User: A lone tryptophan stands out in the site I want to understand, on a protein phosphatase 2C domain-containing protein from Ruminococcus. The binder is a 64-residue minibinder.

Target: MDYITACDTDIGISKKINQDSVCVKTARTATGKAALVMVCDGMGGLSKGELASAEVIRSFAEWFDTELPFELPDWDWKTAARNVISRLRRLNAMLIDYGARNSLQLGTTATGLIAVNSEFMTFHVGDS

Starting binder: MKKRKLESEFFQLGQYGEREELEPELYDIDDPEDMERFEKYLEEVKKDNPIAAKLLKKFIEAMQ

Computed backbone of the complex, before any changes:
């Protein structure tokens, strides 16, 4: 099954709402339904919080578009949880490095969920 | 000056420091006990991010 077909071509509606701070993506396939919903609230002074938020959202959107279709047939929540945590840790390291290289302070929270069929998993990084 | 009202140290992506423990939580929309847990989770999210809580709740309601 073509991953583009898994994301875009089912008889359902695939809606993309992608703003600087919000991402909503859905997909329907013959083997299941999936969604990514997340909100990032950028911080770190002036306009640089928007940069951090946009990059975090871009990374998760890319995963949803390019990796998720290959994960759905043998979907495993334990693996999905580890991958979300790993991605967040990589994003954290990248944003820290970017700030250090450019003498900038930037950051973002990330709050969201991943849904597959009737199940969903929440994730959160930031102040509670 | 700070963009938020908080005075305490603030942990987030892109900042040094120990972050709040990230523990993904799994829920089944057809399980009433899981949905009760999710409502409690949303109340915690709402304390600091009411927009996120509203969006997550609205999306899950749309799945039902």
């Amino acid at each position: 099954m073509d991953y583009i077909t898994a994301c875009d071509t089912d008889i359902g509606i695939s809606k993309k709402i992608n703003q600087d701070s919000v991402c909503v993506k859905t997909a329907r396939t013959a083997t299941g339904k999936a969604a990514l919903v997340m909100v990032c609230d950028g911080m770190g002074g002036l306009s640089k919080g928007e940069l951090a938020s946009a990059e975090v959202i871009r990374s998760f959107a890319e995963w949803f578009d390019t990796e998720l279709p290959f994960e759905l047939p043998d979907w495993d929540w334990k693996t999905a949880a580890r991958n979300v945590i790993s991605r967040l840790r990589r994003l954290n390291a990248m944003l820290i490095d970017y700030g250090a290289r450019n003498s900038l302070q930037l950051g973002t929270t990330a709050t969201g969920l991943i849904a597959v069929n009737s199940e969903f998993m929440t994730f959160h990084v930031g102040d509670s | 000056m700070k963009k938020r009202k908080l005075e305490s140290e603030f942990f987030q992506l892109g900042q040094y420091g120990e972050r709040e423990e990230l523990e993904p939580e799994l829920y089944d929309i057809d399980d009433p006990e899981d949905m009760e847990r999710f409502e409690k989770y949303l109340e915690e999210v709402k304390k600091d991010n009411p927009i996120a809580a509203k969006l997550l709740k609205k999306f899950i309601e749309a799945m039902q």

How do they fit together?

Reply: All structures and binding effects here are computed, with none measured at the bench. The binder's second strand pairs with the target's strand at F120 and T122, and binder L26 rests against that tryptophan, W77. Binder L13 reaches from a loop toward target V56 and L88, while two binder helices cover the target's sheet. Changes always refer to the binder, and the partners they touch belong to the target.

User: What happens in the first round, with L22V, P24V and E25L?

Reply: The design is predicted to bind more tightly and becomes the current lead. All three sit in the second strand. Binder V22 trades target F123 and H124 for V125, binder V24 keeps proline's partners A81, I85 and M121, and L25 retains the backbone hydrogen bond to T122. The pose shifts, bringing binder L6 against W77, A81 and M121. Valine suits a strand better than proline, which may help, though no change is isolated.

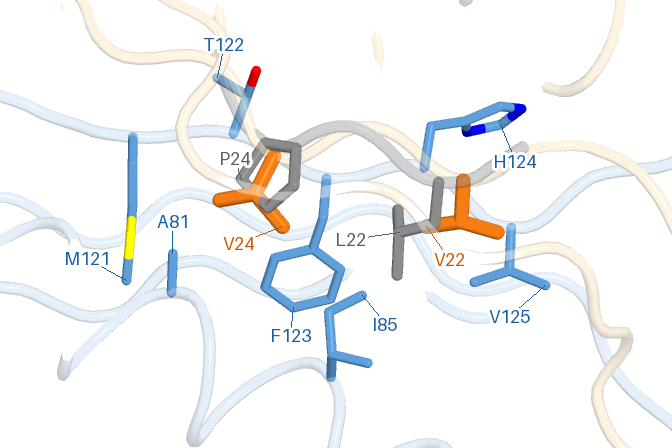
P24V and L22V beside target A81, I85, M121 and V125, with old side chains gray, new ones orange and target residues blue. Here and below, any dashes link polar atoms that lie close in one sampled model; some don't hold up in repeat predictions, and the text doesn't count them.

User: What about E7Q, V22E and F38I?

Reply: These are predicted to destabilize the complex greatly, so the lead stays. In the first strand, Q7 loses glutamate's salt bridge to target R82. E22 leaves V125, and I38, in the first helix, keeps F120 but gives up L113 and T122. The binder also shifts. A charge beside nonpolar V125 and the broken salt bridge are both plausible costs.

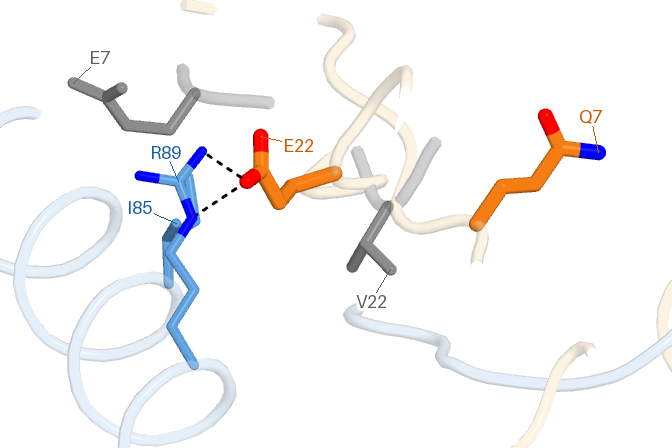
E7Q and V22E near target I85 and R89, with the old binder overlaid on the new pose.

User: And E23I, F38Y and D48K?

Reply: This version is predicted to bind more weakly and is dropped. Position 23 only grazes the target either way, and Y38 keeps phenylalanine's partners. In the first helix, K48 lies against target D127 but loses aspartate's hydrogen bond to H124, suggesting that an acceptor is useful there.

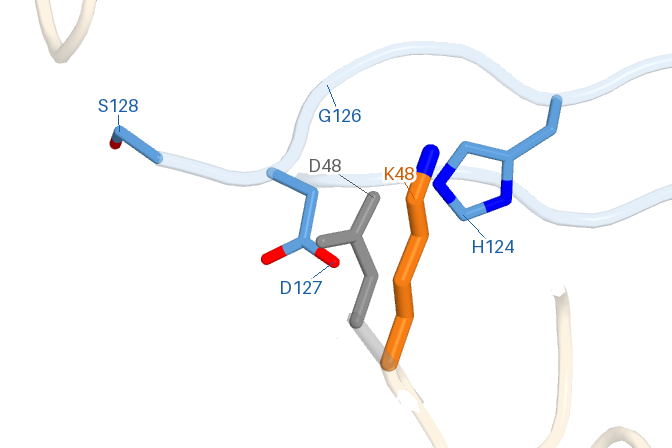
D48K beside target H124, D127 and S128.

User: How do Q15H, D30N and K58Y fare?

Reply: Predicted binding is about the same, and the lead stands. Loop residue H15 keeps its backbone bond to target L106 and adds contact with I96, G99 and Q105. Y58, in the second helix, loses target I11, while N30 still just skims S118. Added contact need not bring a net gain.

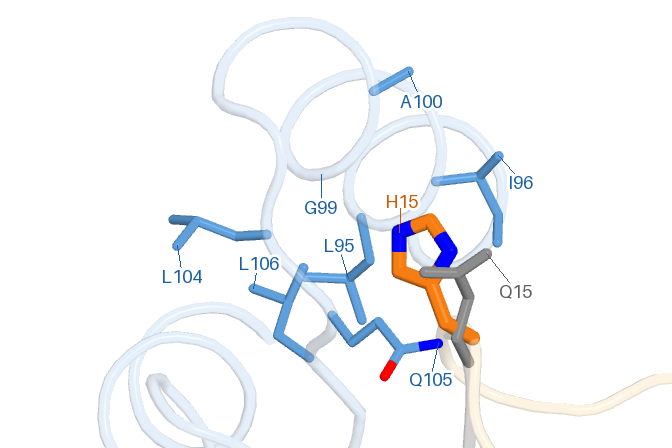
Q15H among target I96, G99, Q105 and L106.

User: What do Y27F, D30N and V45A do?

Reply: They are predicted to destabilize the complex and are not kept. F27 preserves the strand pairing with target F120, and N30 remains peripheral. In the first helix, A45 no longer reaches H124, and binder D48 loses its hydrogen bond to that histidine. Valine's bulk may support this patch, although tyrosine's missing hydroxyl could also matter.

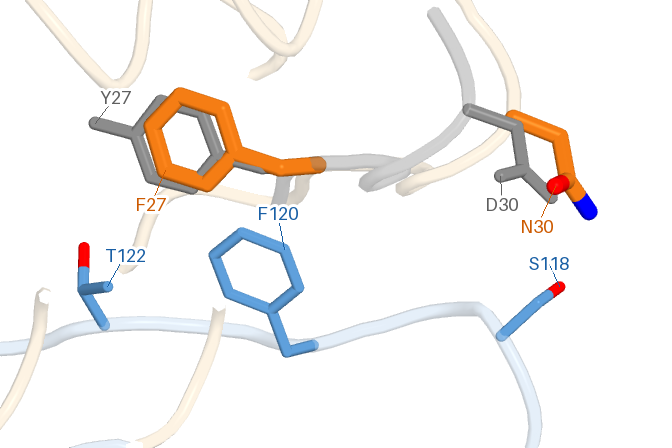
Y27F and D30N near target S118, F120 and T122.

User: Suppose the changes are K3N, F11L and Y41F?

Reply: Together they are predicted to stabilize the complex, and this becomes the current lead. In the first helix, Y41 touched only target T122, whereas F41 also meets T111, F123 and H124. Shedding the hydroxyl may let the ring settle against the sheet. Binder L11, in the first strand, keeps L88 and exchanges I85 and V125 for R89. Position 3 stays off the target. The credit belongs to the set.

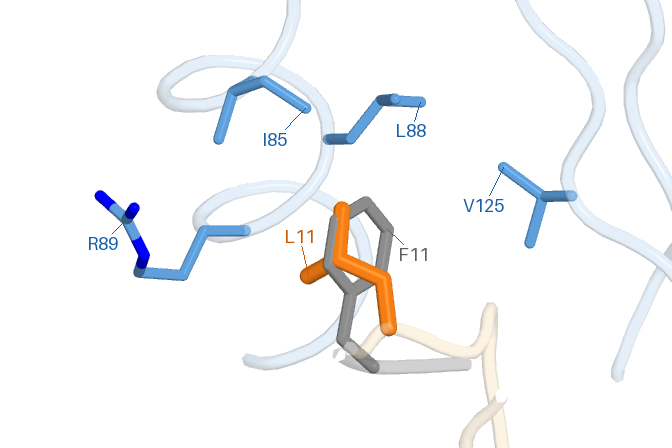
F11L beside target I85, L88, R89 and V125.

User: From there, what about E9V, D30E and K58I?

Reply: Modelled binding hardly moves, so they are left out. V9, in the first strand, still touches target I85 but gives up the salt bridge to R89, which therefore seems dispensable here. Positions 30 and 58 have little or no contact before or after.

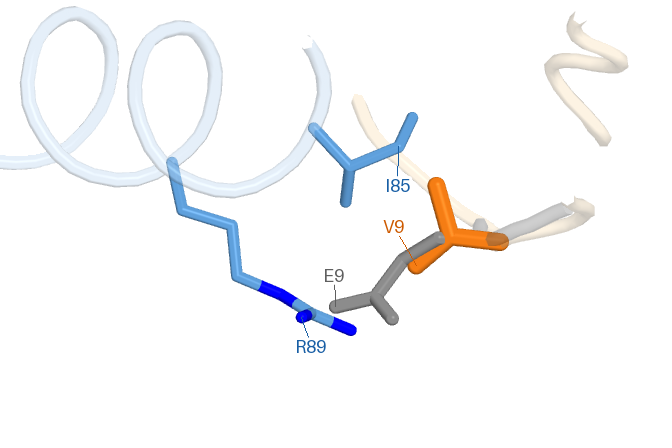
E9V next to target I85 and R89.

User: And R4T, L55V and F59M?

Reply: The design is predicted to bind about as tightly, leaving the lead in place. Loop residue T4 loses arginine's salt bridge to target E119. In the second helix, V55 keeps target I11 and V39 and adds I13, while M59 retains only A35 and V37 from phenylalanine's broader patch. This surface appears to accept various nonpolar shapes.

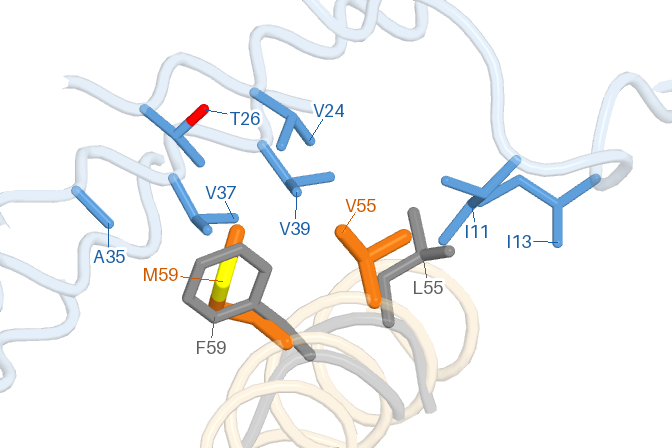
F59M and L55V by target I11, I13, A35, V37 and V39.

User: What comes of E9W, L56Y and F59Y?

Reply: That combination is predicted to bind more weakly and is set aside. W9 lies on target I85 and R89 without the salt bridge. In the second helix, Y56 hydrogen-bonds to the backbone of T111 and G112, and Y59 bonds to D8 but leaves T26, A35 and L113. Binder F41, V45 and A52 each lose some packing, so the new polar bonds may come at the expense of fit.

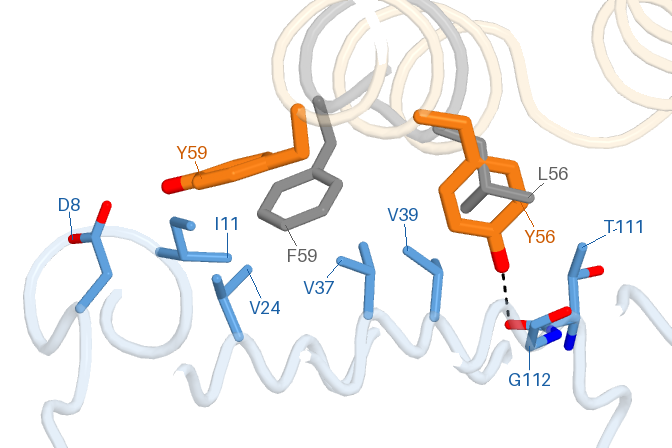
L56Y and F59Y with target D8, V37, T111 and G112.

User: How about L13K, A52M and M63F?

Reply: Much weaker binding is predicted, and none is carried forward. Binder L13 nestled among target V56, L88, L91 and V125 and made a backbone bond to T108. K13 merely brushes N92 and I96, and its loop neighbors lose their original backbone bonds. M52 keeps alanine's partners, and F63 adds K33, A34 and A35. The likeliest cause is that a charged lysine cannot occupy leucine's greasy pocket.

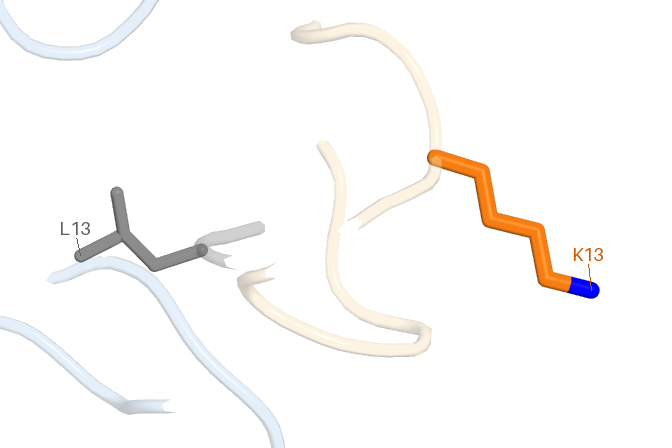
L13K, with the old binder overlaid on the new pose and no target residue near enough to draw.

User: What follows from V24F, D30N and I51K?

Reply: Predicted stability is essentially unchanged, as is the lead. Binder F24 extends valine's contacts to target V84 and F123. In the second helix, K51 swaps packing against I17 for a hydrogen bond to S14 and a salt bridge to D20. Both positions seem to have room for alternatives.

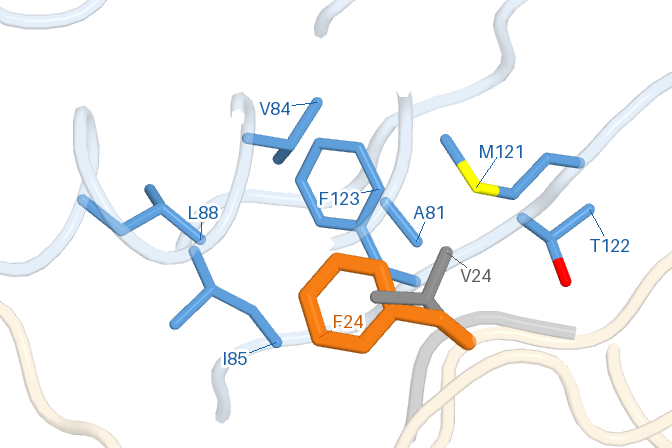
V24F among target A81, V84, I85, M121 and F123.

User: And a round with E18T, L26Y and I29V?

Reply: It makes no clear difference to computed binding and is not adopted. Y26 stays on target W77 and hydrogen-bonds to E119, while binder R4 loses its salt bridge there, perhaps an even trade. V29 keeps the backbone bond to S118 and adds F120, and T18 remains at the fringe.

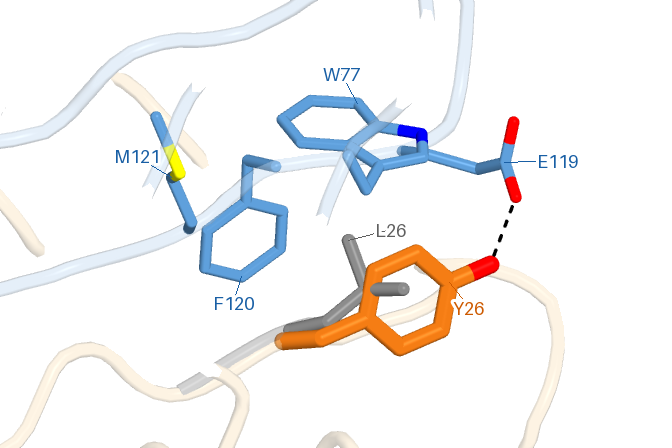
L26Y beside target W77 and E119.

User: What about I29K, D48E and L55T?

Reply: The complex is predicted to be about as stable, so the lead holds. K29 loses packing against target S118 but keeps the backbone bond, and T55 holds V39 while leaving target I11. E48 preserves the hydrogen bond to H124 and gains one to the backbone of D127, though it approaches that residue's negative charge. This fits a preference for an acceptor at 48.

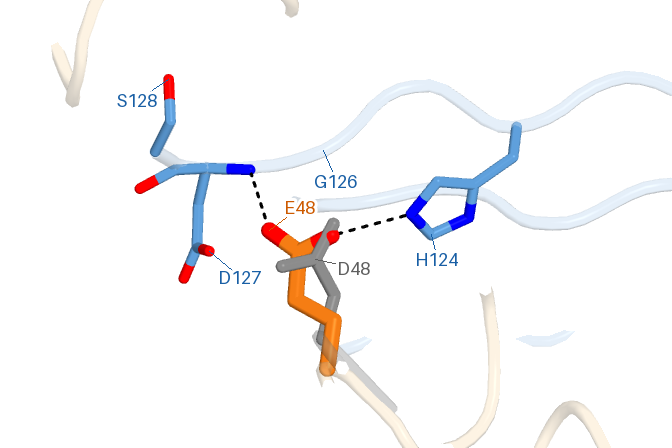
D48E near target H124, G126 and D127.

User: How do D28F, D30R and I60L compare?

Reply: They leave predicted binding level and are not retained. F28 removes a like-charge pairing with target E119, but binder R4's salt bridge to it disappears too. R30 has no lasting contact, and L60, in the second helix, keeps F120 while losing L113. Small gains and losses may cancel.

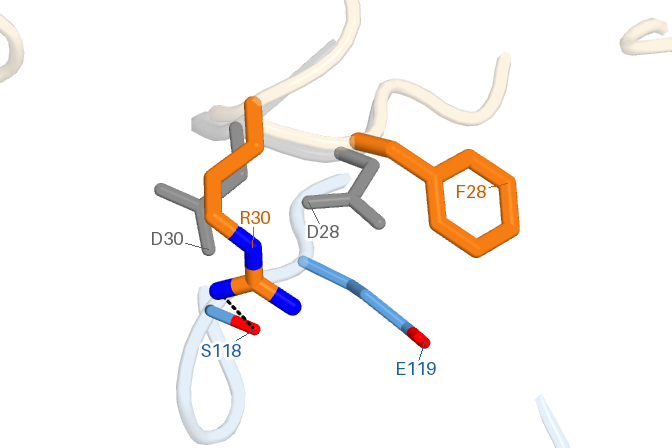
D28F and D30R by target S118 and E119.

User: And E7I, V45A and L56V?

Reply: These are predicted to destabilize the complex, and the lead is kept. I7 adds target I85 to A81 and R82, but A45 loses H124 and scarcely reaches T111, and V56 loses T111. Both rounds with V45A fare worse, which suggests alanine is too small, although it never appears alone.

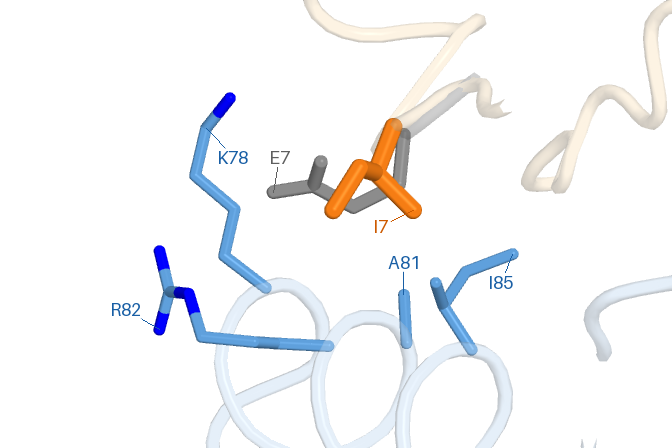
E7I alongside target A81, R82 and I85.

User: What happens with D30N, F38I and L55F?

Reply: Binding is expected to stay much the same, so the lead does too. I38 again keeps only target F120, while F55 leaves I11 and spreads across target V22, V24, V37 and V39. N30 stays marginal. F38I thus seems unlikely to explain the second round's large loss alone, unless F55 compensates here.

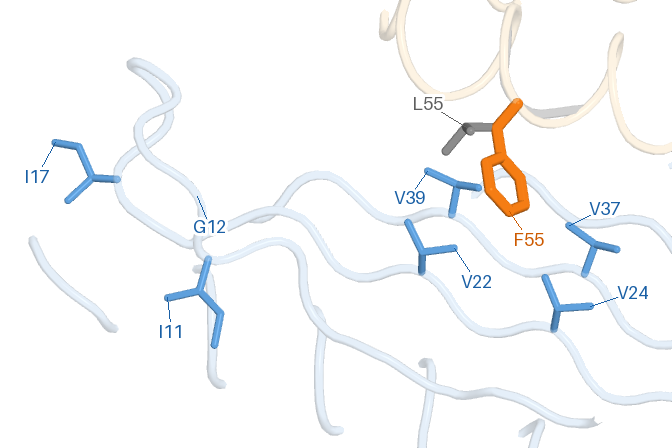
L55F over target V22, V24, V37 and V39.

User: What do L6Q, F41N and I60E bring?

Reply: This design is predicted to bind far more weakly and is discarded. Q6, in the first strand, keeps target A81 but loses W77, K78 and M121. N41 has only a glancing contact with T122, as E60 does with F120. Each change puts a polar group where a nonpolar one was packed, so any or all could be responsible.

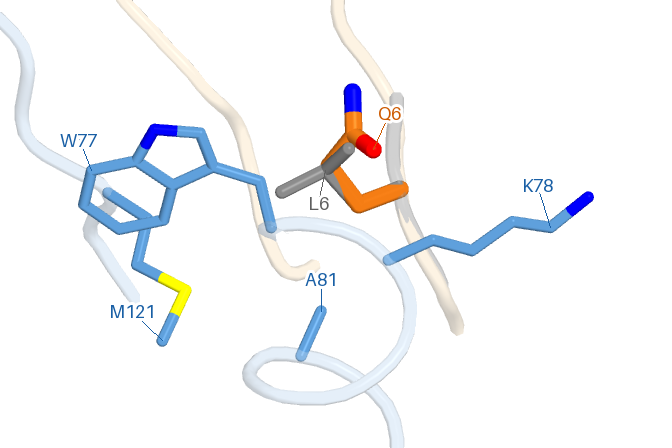
L6Q beside target W77, K78, A81 and M121.

User: And E9Y, I51F and A52M?

Reply: Weaker binding is predicted, so the lead remains. Y9 replaces the salt bridge to target R89 with packing and a hydrogen bond, and F51 moves from I17 to target V22. M52 still touches V39 and T111, but binder V45, L55 and L56 lose H124, V39 and T111 respectively. Methionine may be too bulky to let the helices lie close.

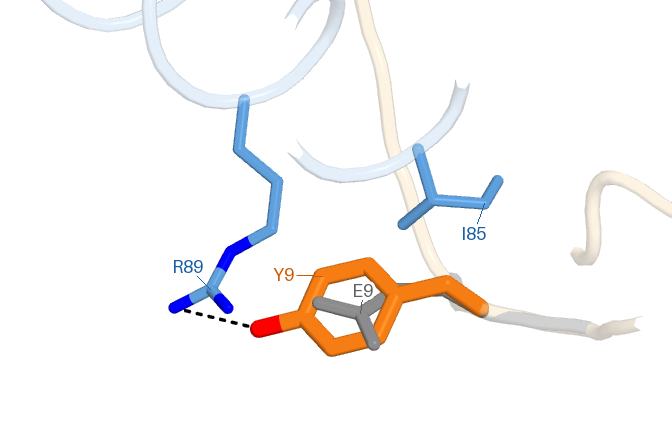
E9Y next to target I85 and R89.

User: Which design is best overall?

Reply: The one carrying L22V, P24V and E25L together with K3N, F11L and Y41F. It is predicted to bind far more tightly than the start, with a confidently modelled interface.

Final binder: MKNRKLESEFLQLGQYGEREEVEVLLYDIDDPEDMERFEKFLEEVKKDNPIAAKLLKKFIEAMQ

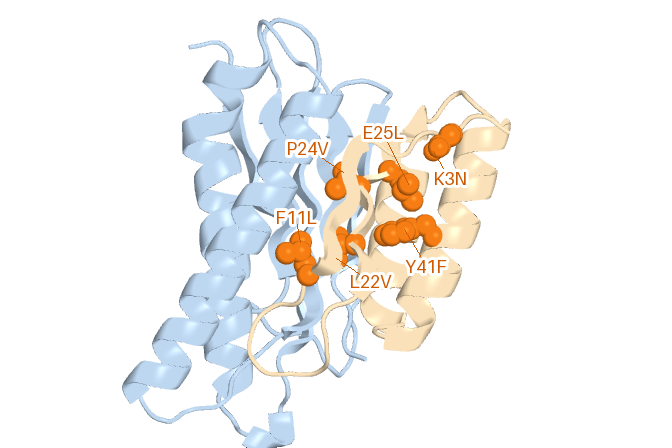
The whole final complex, with the target pale blue, the binder pale orange and side chains that differ from the start as orange spheres.

User: So what does this target want from a binder?

Reply: The predictions favor a paired strand flanked by well-fitted nonpolar side chains, though grouped changes make each position's role an inference. Binder L25, Y27 and I29 supply backbone bonds to target T122, F120 and S118. Beside them, the favored pattern is leucine at binder 13 in the pocket by target V56 and L88, leucine at 6 against W77, and nonpolar residues at binder 11, 22 and 24.

Over the target's sheet, the predictions favor phenylalanine at binder 41, valine at 45 and an acidic hydrogen-bond acceptor at 48, all around target H124. The second helix does best with a small residue at 52 and nonpolar ones at 56, 59 and 60. Binder positions 29, 30, 55 and 58 look permissive.

The designs predicted to bind more weakly point to what to avoid: charge at binder 13, 22 or 60, small polar groups at 6 or 41, lysine at 48, shrinking 45, enlarging 52, and tyrosines at 56 and 59 together. Replacing E7 or putting an aromatic ring at 9 also appears only in those designs. New contacts seem to offer little when they cost the neighboring residues their fit.